Engineer: The target is a MoaD/ThiS family protein from Hellea: MITILFFGNLGDIFPTMEISLPPSVITIEDLTLWLSENMFISEKTLLKKGNRISINKNIITGNVSLKDGDEIAFMSPLSGG

The starting antibody Fv, with heavy (HC) and light (LC) chains each numbered sequentially, is: VH: QVQLKQSGAELVRPGASVKLSCKASGYTFTDYYTNWLKKRPGQGLEWIARIRPDSGRTYYNENFKDKATLTAEKSSSNVYMQLSSLTSEDSAVYFCARAMEIENIIIDGLLGVWGTGTTVTVSS VL: DIVMTQSQKFMSTSGGDRVSITCKTSQNVVNYLAWFQQKPGQSPKLLIYSASNRHTGVSDRFTGSGSGTEFIFTISYAQSEDLADYFCHQYFQAPLTFGAGTKLELK

Analyst: Every structure and binding outcome here is a computational prediction, not a measurement.

Engineer: With HC I107V and LC V30K, does the binder become less sticky?

Analyst: No, it is predicted to become stickier, and this pair becomes the parent. In CDR-H3, the shorter valine loosens contact with target I13, while the CDR-L1 lysine only grazes target P15 and T16. HC Y33 gains a hydrogen bond to target E43, but two others disappear, so the contacts don't clearly explain the gain.

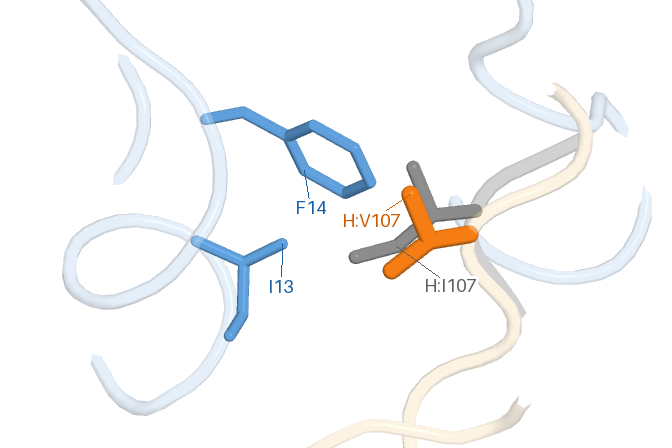
HC I107V beside target I13 and F14, with the old side chain gray, the new orange and the target blue. Each close-up shows one of several predicted models, with close polar atoms joined by dashes; some don't hold up in repeat predictions, and the text doesn't count them.

Engineer: How does HC R50K with HC R52K fare against the parent?

Analyst: Far worse in the prediction, with no reliable bound structure. In CDR-H2, R50 hydrogen-bonds to the backbone of target S36 and lies against F40, while R52 pairs with target E43. Lysine keeps the charge but may lack arginine's reach and flat bonding group.

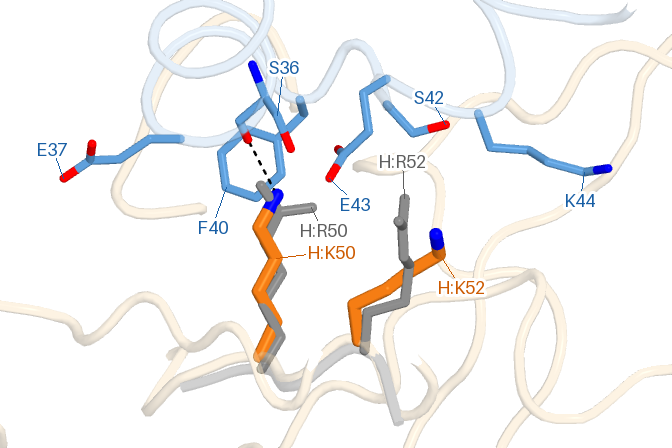
HC R50K and R52K near target S36, F40, E43 and K44.

Engineer: Do HC R50W, HC Y59M and LC A94V raise, lower or preserve binding?

Analyst: They lower predicted binding sharply, leaving no dependable pose. The original residues meet target L33, S36, E37, N38 and F40. Tryptophan or branched valine might crowd this patch, but the culprit is uncertain.

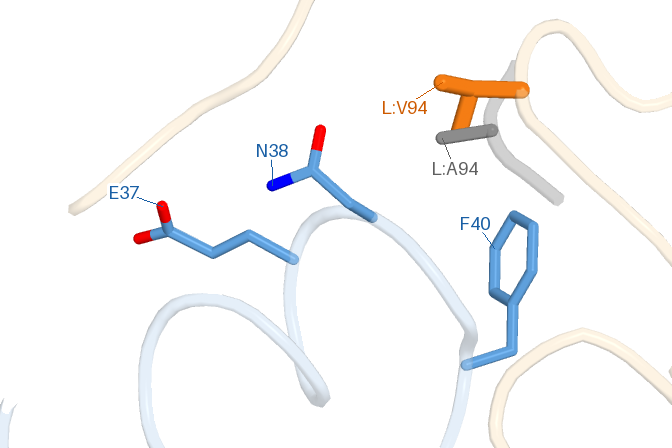
LC A94V near target E37, N38 and F40.

Engineer: Is it less sticky with LC Y32I and LC L96Y?

Analyst: No, about equally sticky in the model, so the parent stays. Isoleucine drops a hydrogen bond to the backbone of target I13, keeps P15 and reaches F40. In CDR-L3, tyrosine trades contact with target F40 for a bond to the M39 backbone. These exchanges may cancel.

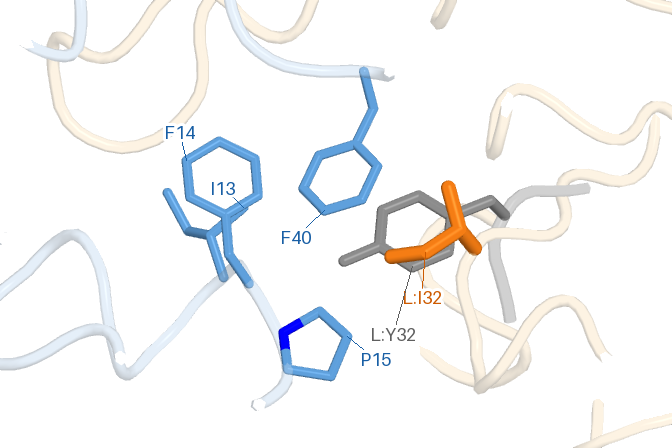
LC Y32I near target I13, P15 and F40.

Engineer: How do HC E103T, HC G109Y and LC Y32W fare?

Analyst: Much worse computationally, with no trustworthy placement. Removing the acid near target D12 should ease repulsion, so I suspect the added bulk, where HC G109 skirts target F40 or LC Y32 meets target P15.

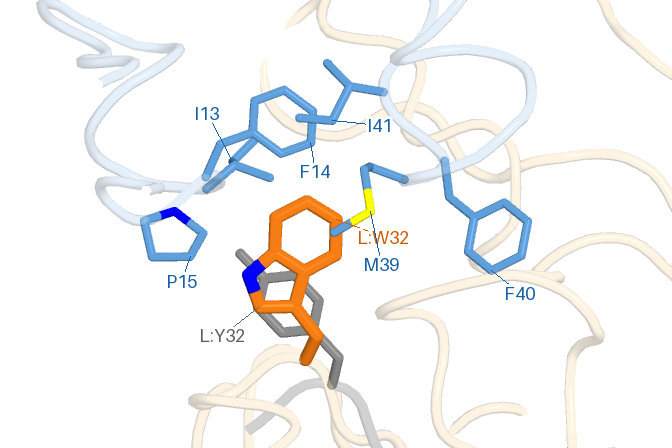
LC Y32W near target I13, P15 and F40.

Engineer: What do HC I106D and LC Y91W do to binding?

Analyst: They lower it greatly, as modelled. Both positions touch the target only lightly before and after, though LC F92 loses target M39. Placing a charge near target F14 could be costly, but the contacts explain little.

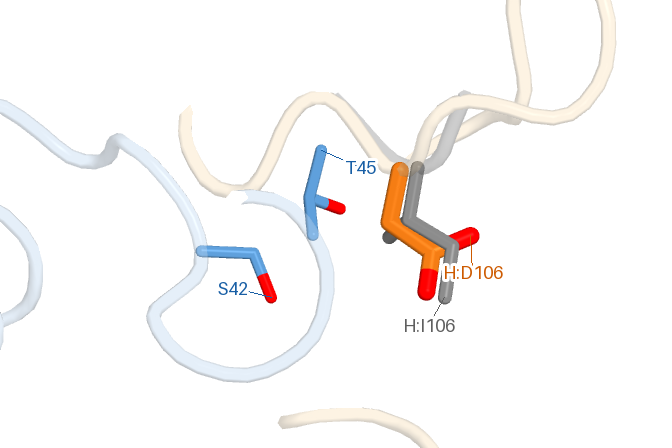
HC I106D near target S42 and T45.

Engineer: Do HC Y33W, LC Q93M and LC A94S make it less sticky?

Analyst: No, the prediction is stickier, and all three carry forward. Methionine turns a glancing contact into nonpolar packing against target M39. Serine keeps the backbone hydrogen bond to target N38 and the contact with F40. The CDR-H1 tryptophan gives up the bond to target E43, and two salt bridges vanish elsewhere, so the new packing may outweigh polar losses.

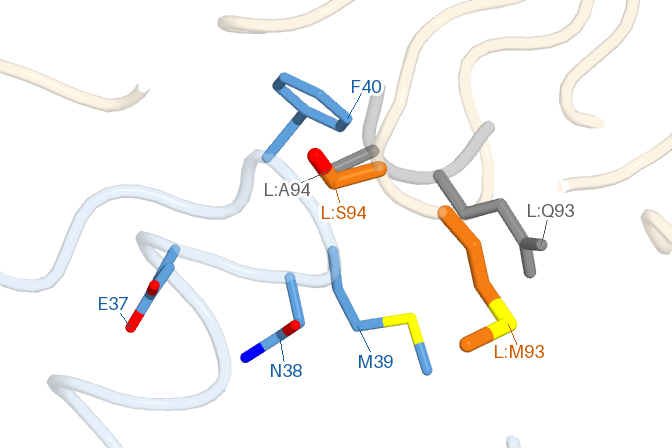
LC A94S and Q93M near target N38, M39 and F40.

Engineer: How does the next round, HC R52K with HC G109H, compare?

Analyst: It is predicted to fare far worse, without a credible pose. Lysine retains the positive charge near target K44, and histidine adds a ring beside target F40. Either substitution could be responsible.

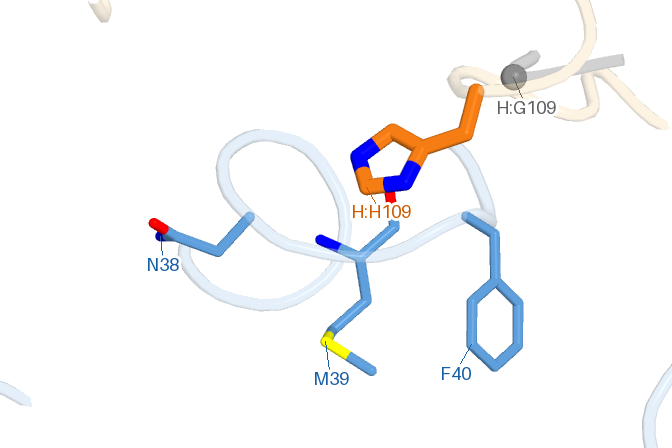
HC G109H near target N38, M39 and F40.

Engineer: Do HC E103R and LC Y32V raise, lower or preserve binding?

Analyst: They raise predicted binding greatly and become the parent. Arginine replaces a like-charge encounter with a salt bridge to target D12. Valine keeps target P15 but releases F14, while LC K30 gains a bond to the backbone of target T16. The charge reversal is the appealing explanation, though it isn't isolated.

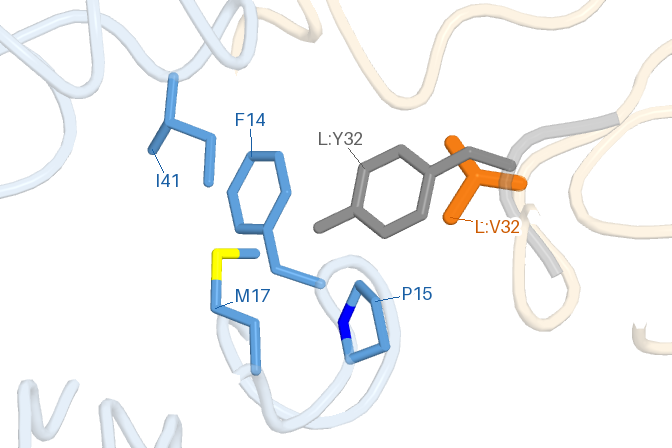
LC Y32V near target F14 and P15.

Engineer: Does stickiness drop with HC R57L and HC G109W?

Analyst: Yes, steeply, in the model. Leucine forfeits the salt bridge to target E43. Tryptophan gains contacts with target M39 and F40, but HC W47, R50 and D108 all lose F40, suggesting that it displaces existing partners.

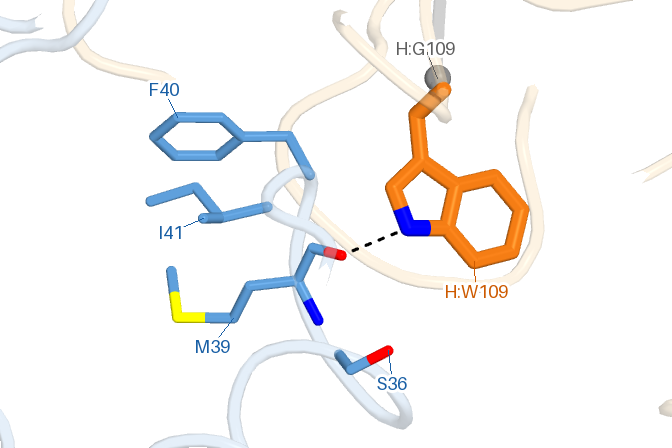
HC G109W near target M39 and F40.

Engineer: How do HC D108Y and LC M93Y fare?

Analyst: Far worse, by prediction. The tyrosines keep their predecessors' contacts, with target F40 and S42 for the first and M39 for the second. HC R57 loses target E43, perhaps because the rings shift the fit.

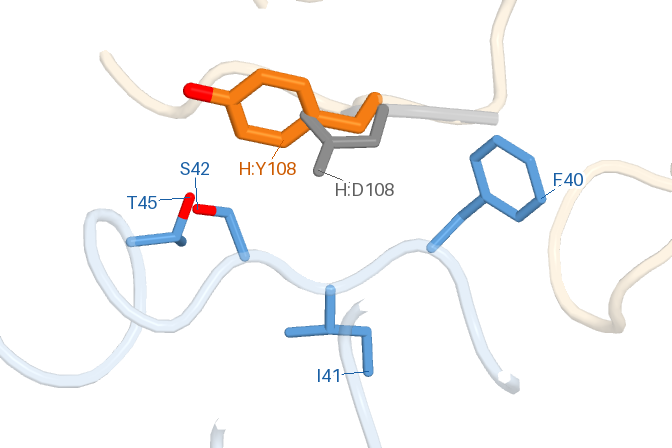
HC D108Y near target F40 and S42.

Engineer: What happens to binding with HC R103K, HC N104P and LC S94G?

Analyst: Computed binding falls. Lysine fails to hold target D12, so positive charge alone seems insufficient here. Proline meets target N9 but loses the backbone bond to K48. Glycine keeps the bond to target N38 but sheds the packing against N38 and F40.

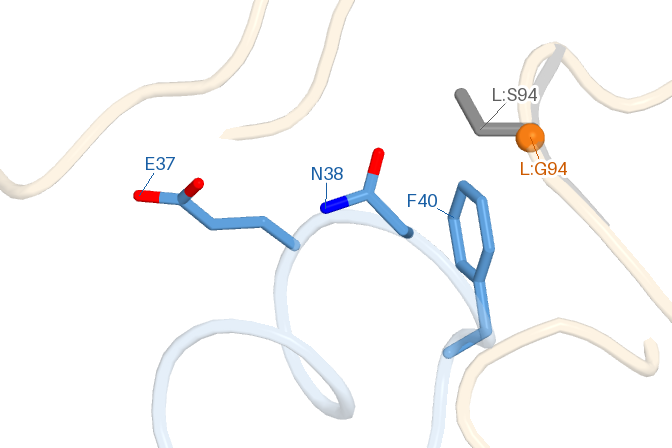
LC S94G near target N38 and F40.

Engineer: Is it less sticky with HC R57V, HC G109L and LC L96V?

Analyst: Yes, it is expected to be much less sticky. Neither valine holds the target, costing the E43 salt bridge and an F40 contact. Leucine settles against target M39 and F40, while HC W47 and R50 again lose F40.

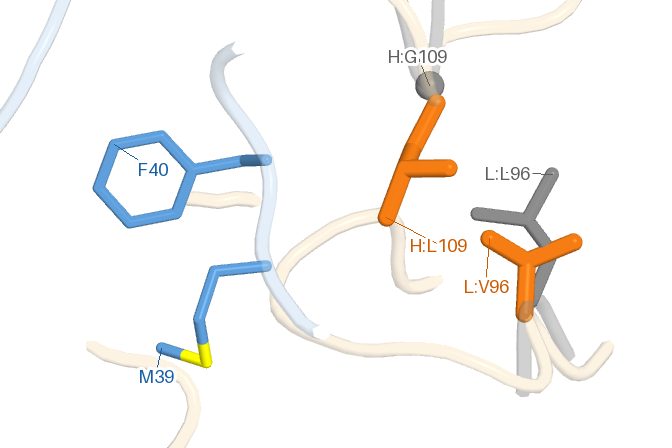
HC G109L and LC L96V near target M39 and F40.

Engineer: How does HC R52H with LC S94N compare?

Analyst: It fares about equally in the prediction, and the parent stays. Histidine leaves target K44, losing packing but also a like-charge contact. Asparagine retains serine's hold on target N38 and F40. Arginine at HC 52 therefore looks dispensable in this parent.

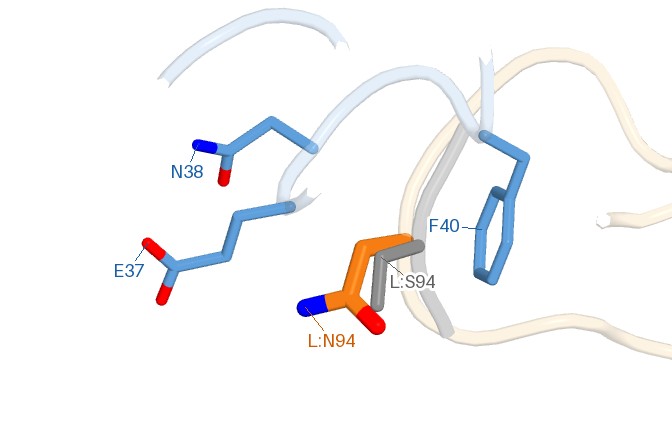
LC S94N near target N38 and F40.

Engineer: Do HC Y59E and LC L96V raise, lower or preserve binding?

Analyst: They roughly preserve modelled binding and aren't kept. Glutamate still rests against target E37 despite their matching charges, and valine still reaches target F40. This suggests LC L96V wasn't the main problem when it accompanied HC R57V and G109L.

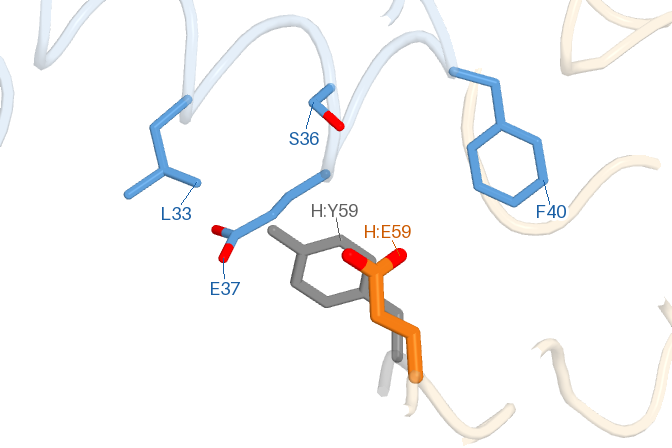
HC Y59E near target S36 and E37.

Engineer: With HC D54N, HC R103I and LC S94D, does it become less sticky?

Analyst: Yes, far less, as predicted. The HC substitutions remove salt bridges to target K44 and D12, though isoleucine finds target N9. Aspartate keeps target F40 but loses the backbone bond to N38. All three losses may contribute.

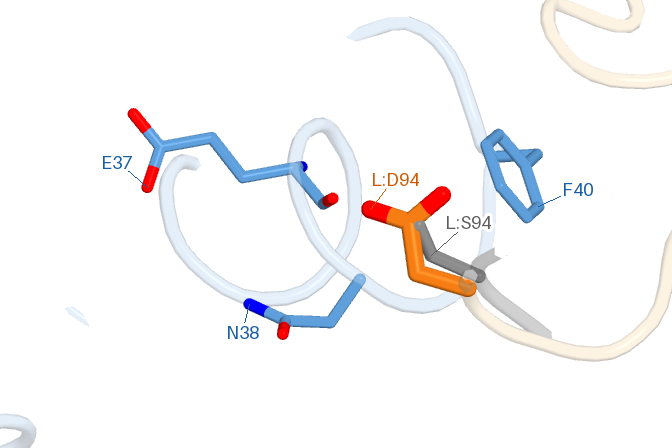
LC S94D near target E37, N38 and F40.

Engineer: Which design is best overall?

Analyst: The one with HC Y33W, E103R and I107V, plus LC V30K, Y32V, Q93M and A94S. It is predicted to bind far better than the start, with a confidently modelled interface: VH: QVQLKQSGAELVRPGASVKLSCKASGYTFTDYWTNWLKKRPGQGLEWIARIRPDSGRTYYNENFKDKATLTAEKSSSNVYMQLSSLTSEDSAVYFCARAMEIRNIIVDGLLGVWGTGTTVTVSS VL: DIVMTQSQKFMSTSGGDRVSITCKTSQNVKNVLAWFQQKPGQSPKLLIYSASNRHTGVSDRFTGSGSGTEFIFTISYAQSEDLADYFCHQYFMSPLTFGAGTKLELK

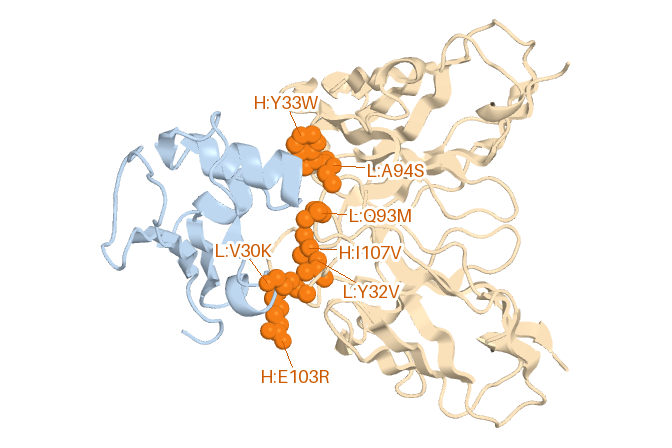
The final complex, with the target pale blue, the binder pale orange and changed side chains as orange spheres.

Engineer: What does this target want from a binder?

Analyst: The predictions favor nonpolar packing bordered by complementary charges. Target F40 is central, surrounded by HC W47, R50 and D108 and LC S94 and L96. Aliphatic side chains at HC 102, 105 and 107 cover target L10, I13 and F14. Compact LC V32 suits target P15, and flexible LC M93 suits target M39.

Around these, they favor HC R103 for target D12, HC R57 for target E43 and HC D54 for target K44. LC 94 appears to want a modest, uncharged side chain that keeps both its packing and its backbone bond to target N38.

They disfavor enlarging HC G109, replacing HC R50, adding rings at HC 108 and LC 93 together, and treating lysine as interchangeable with arginine. Because substitutions always come in groups, each single-position preference remains an inference.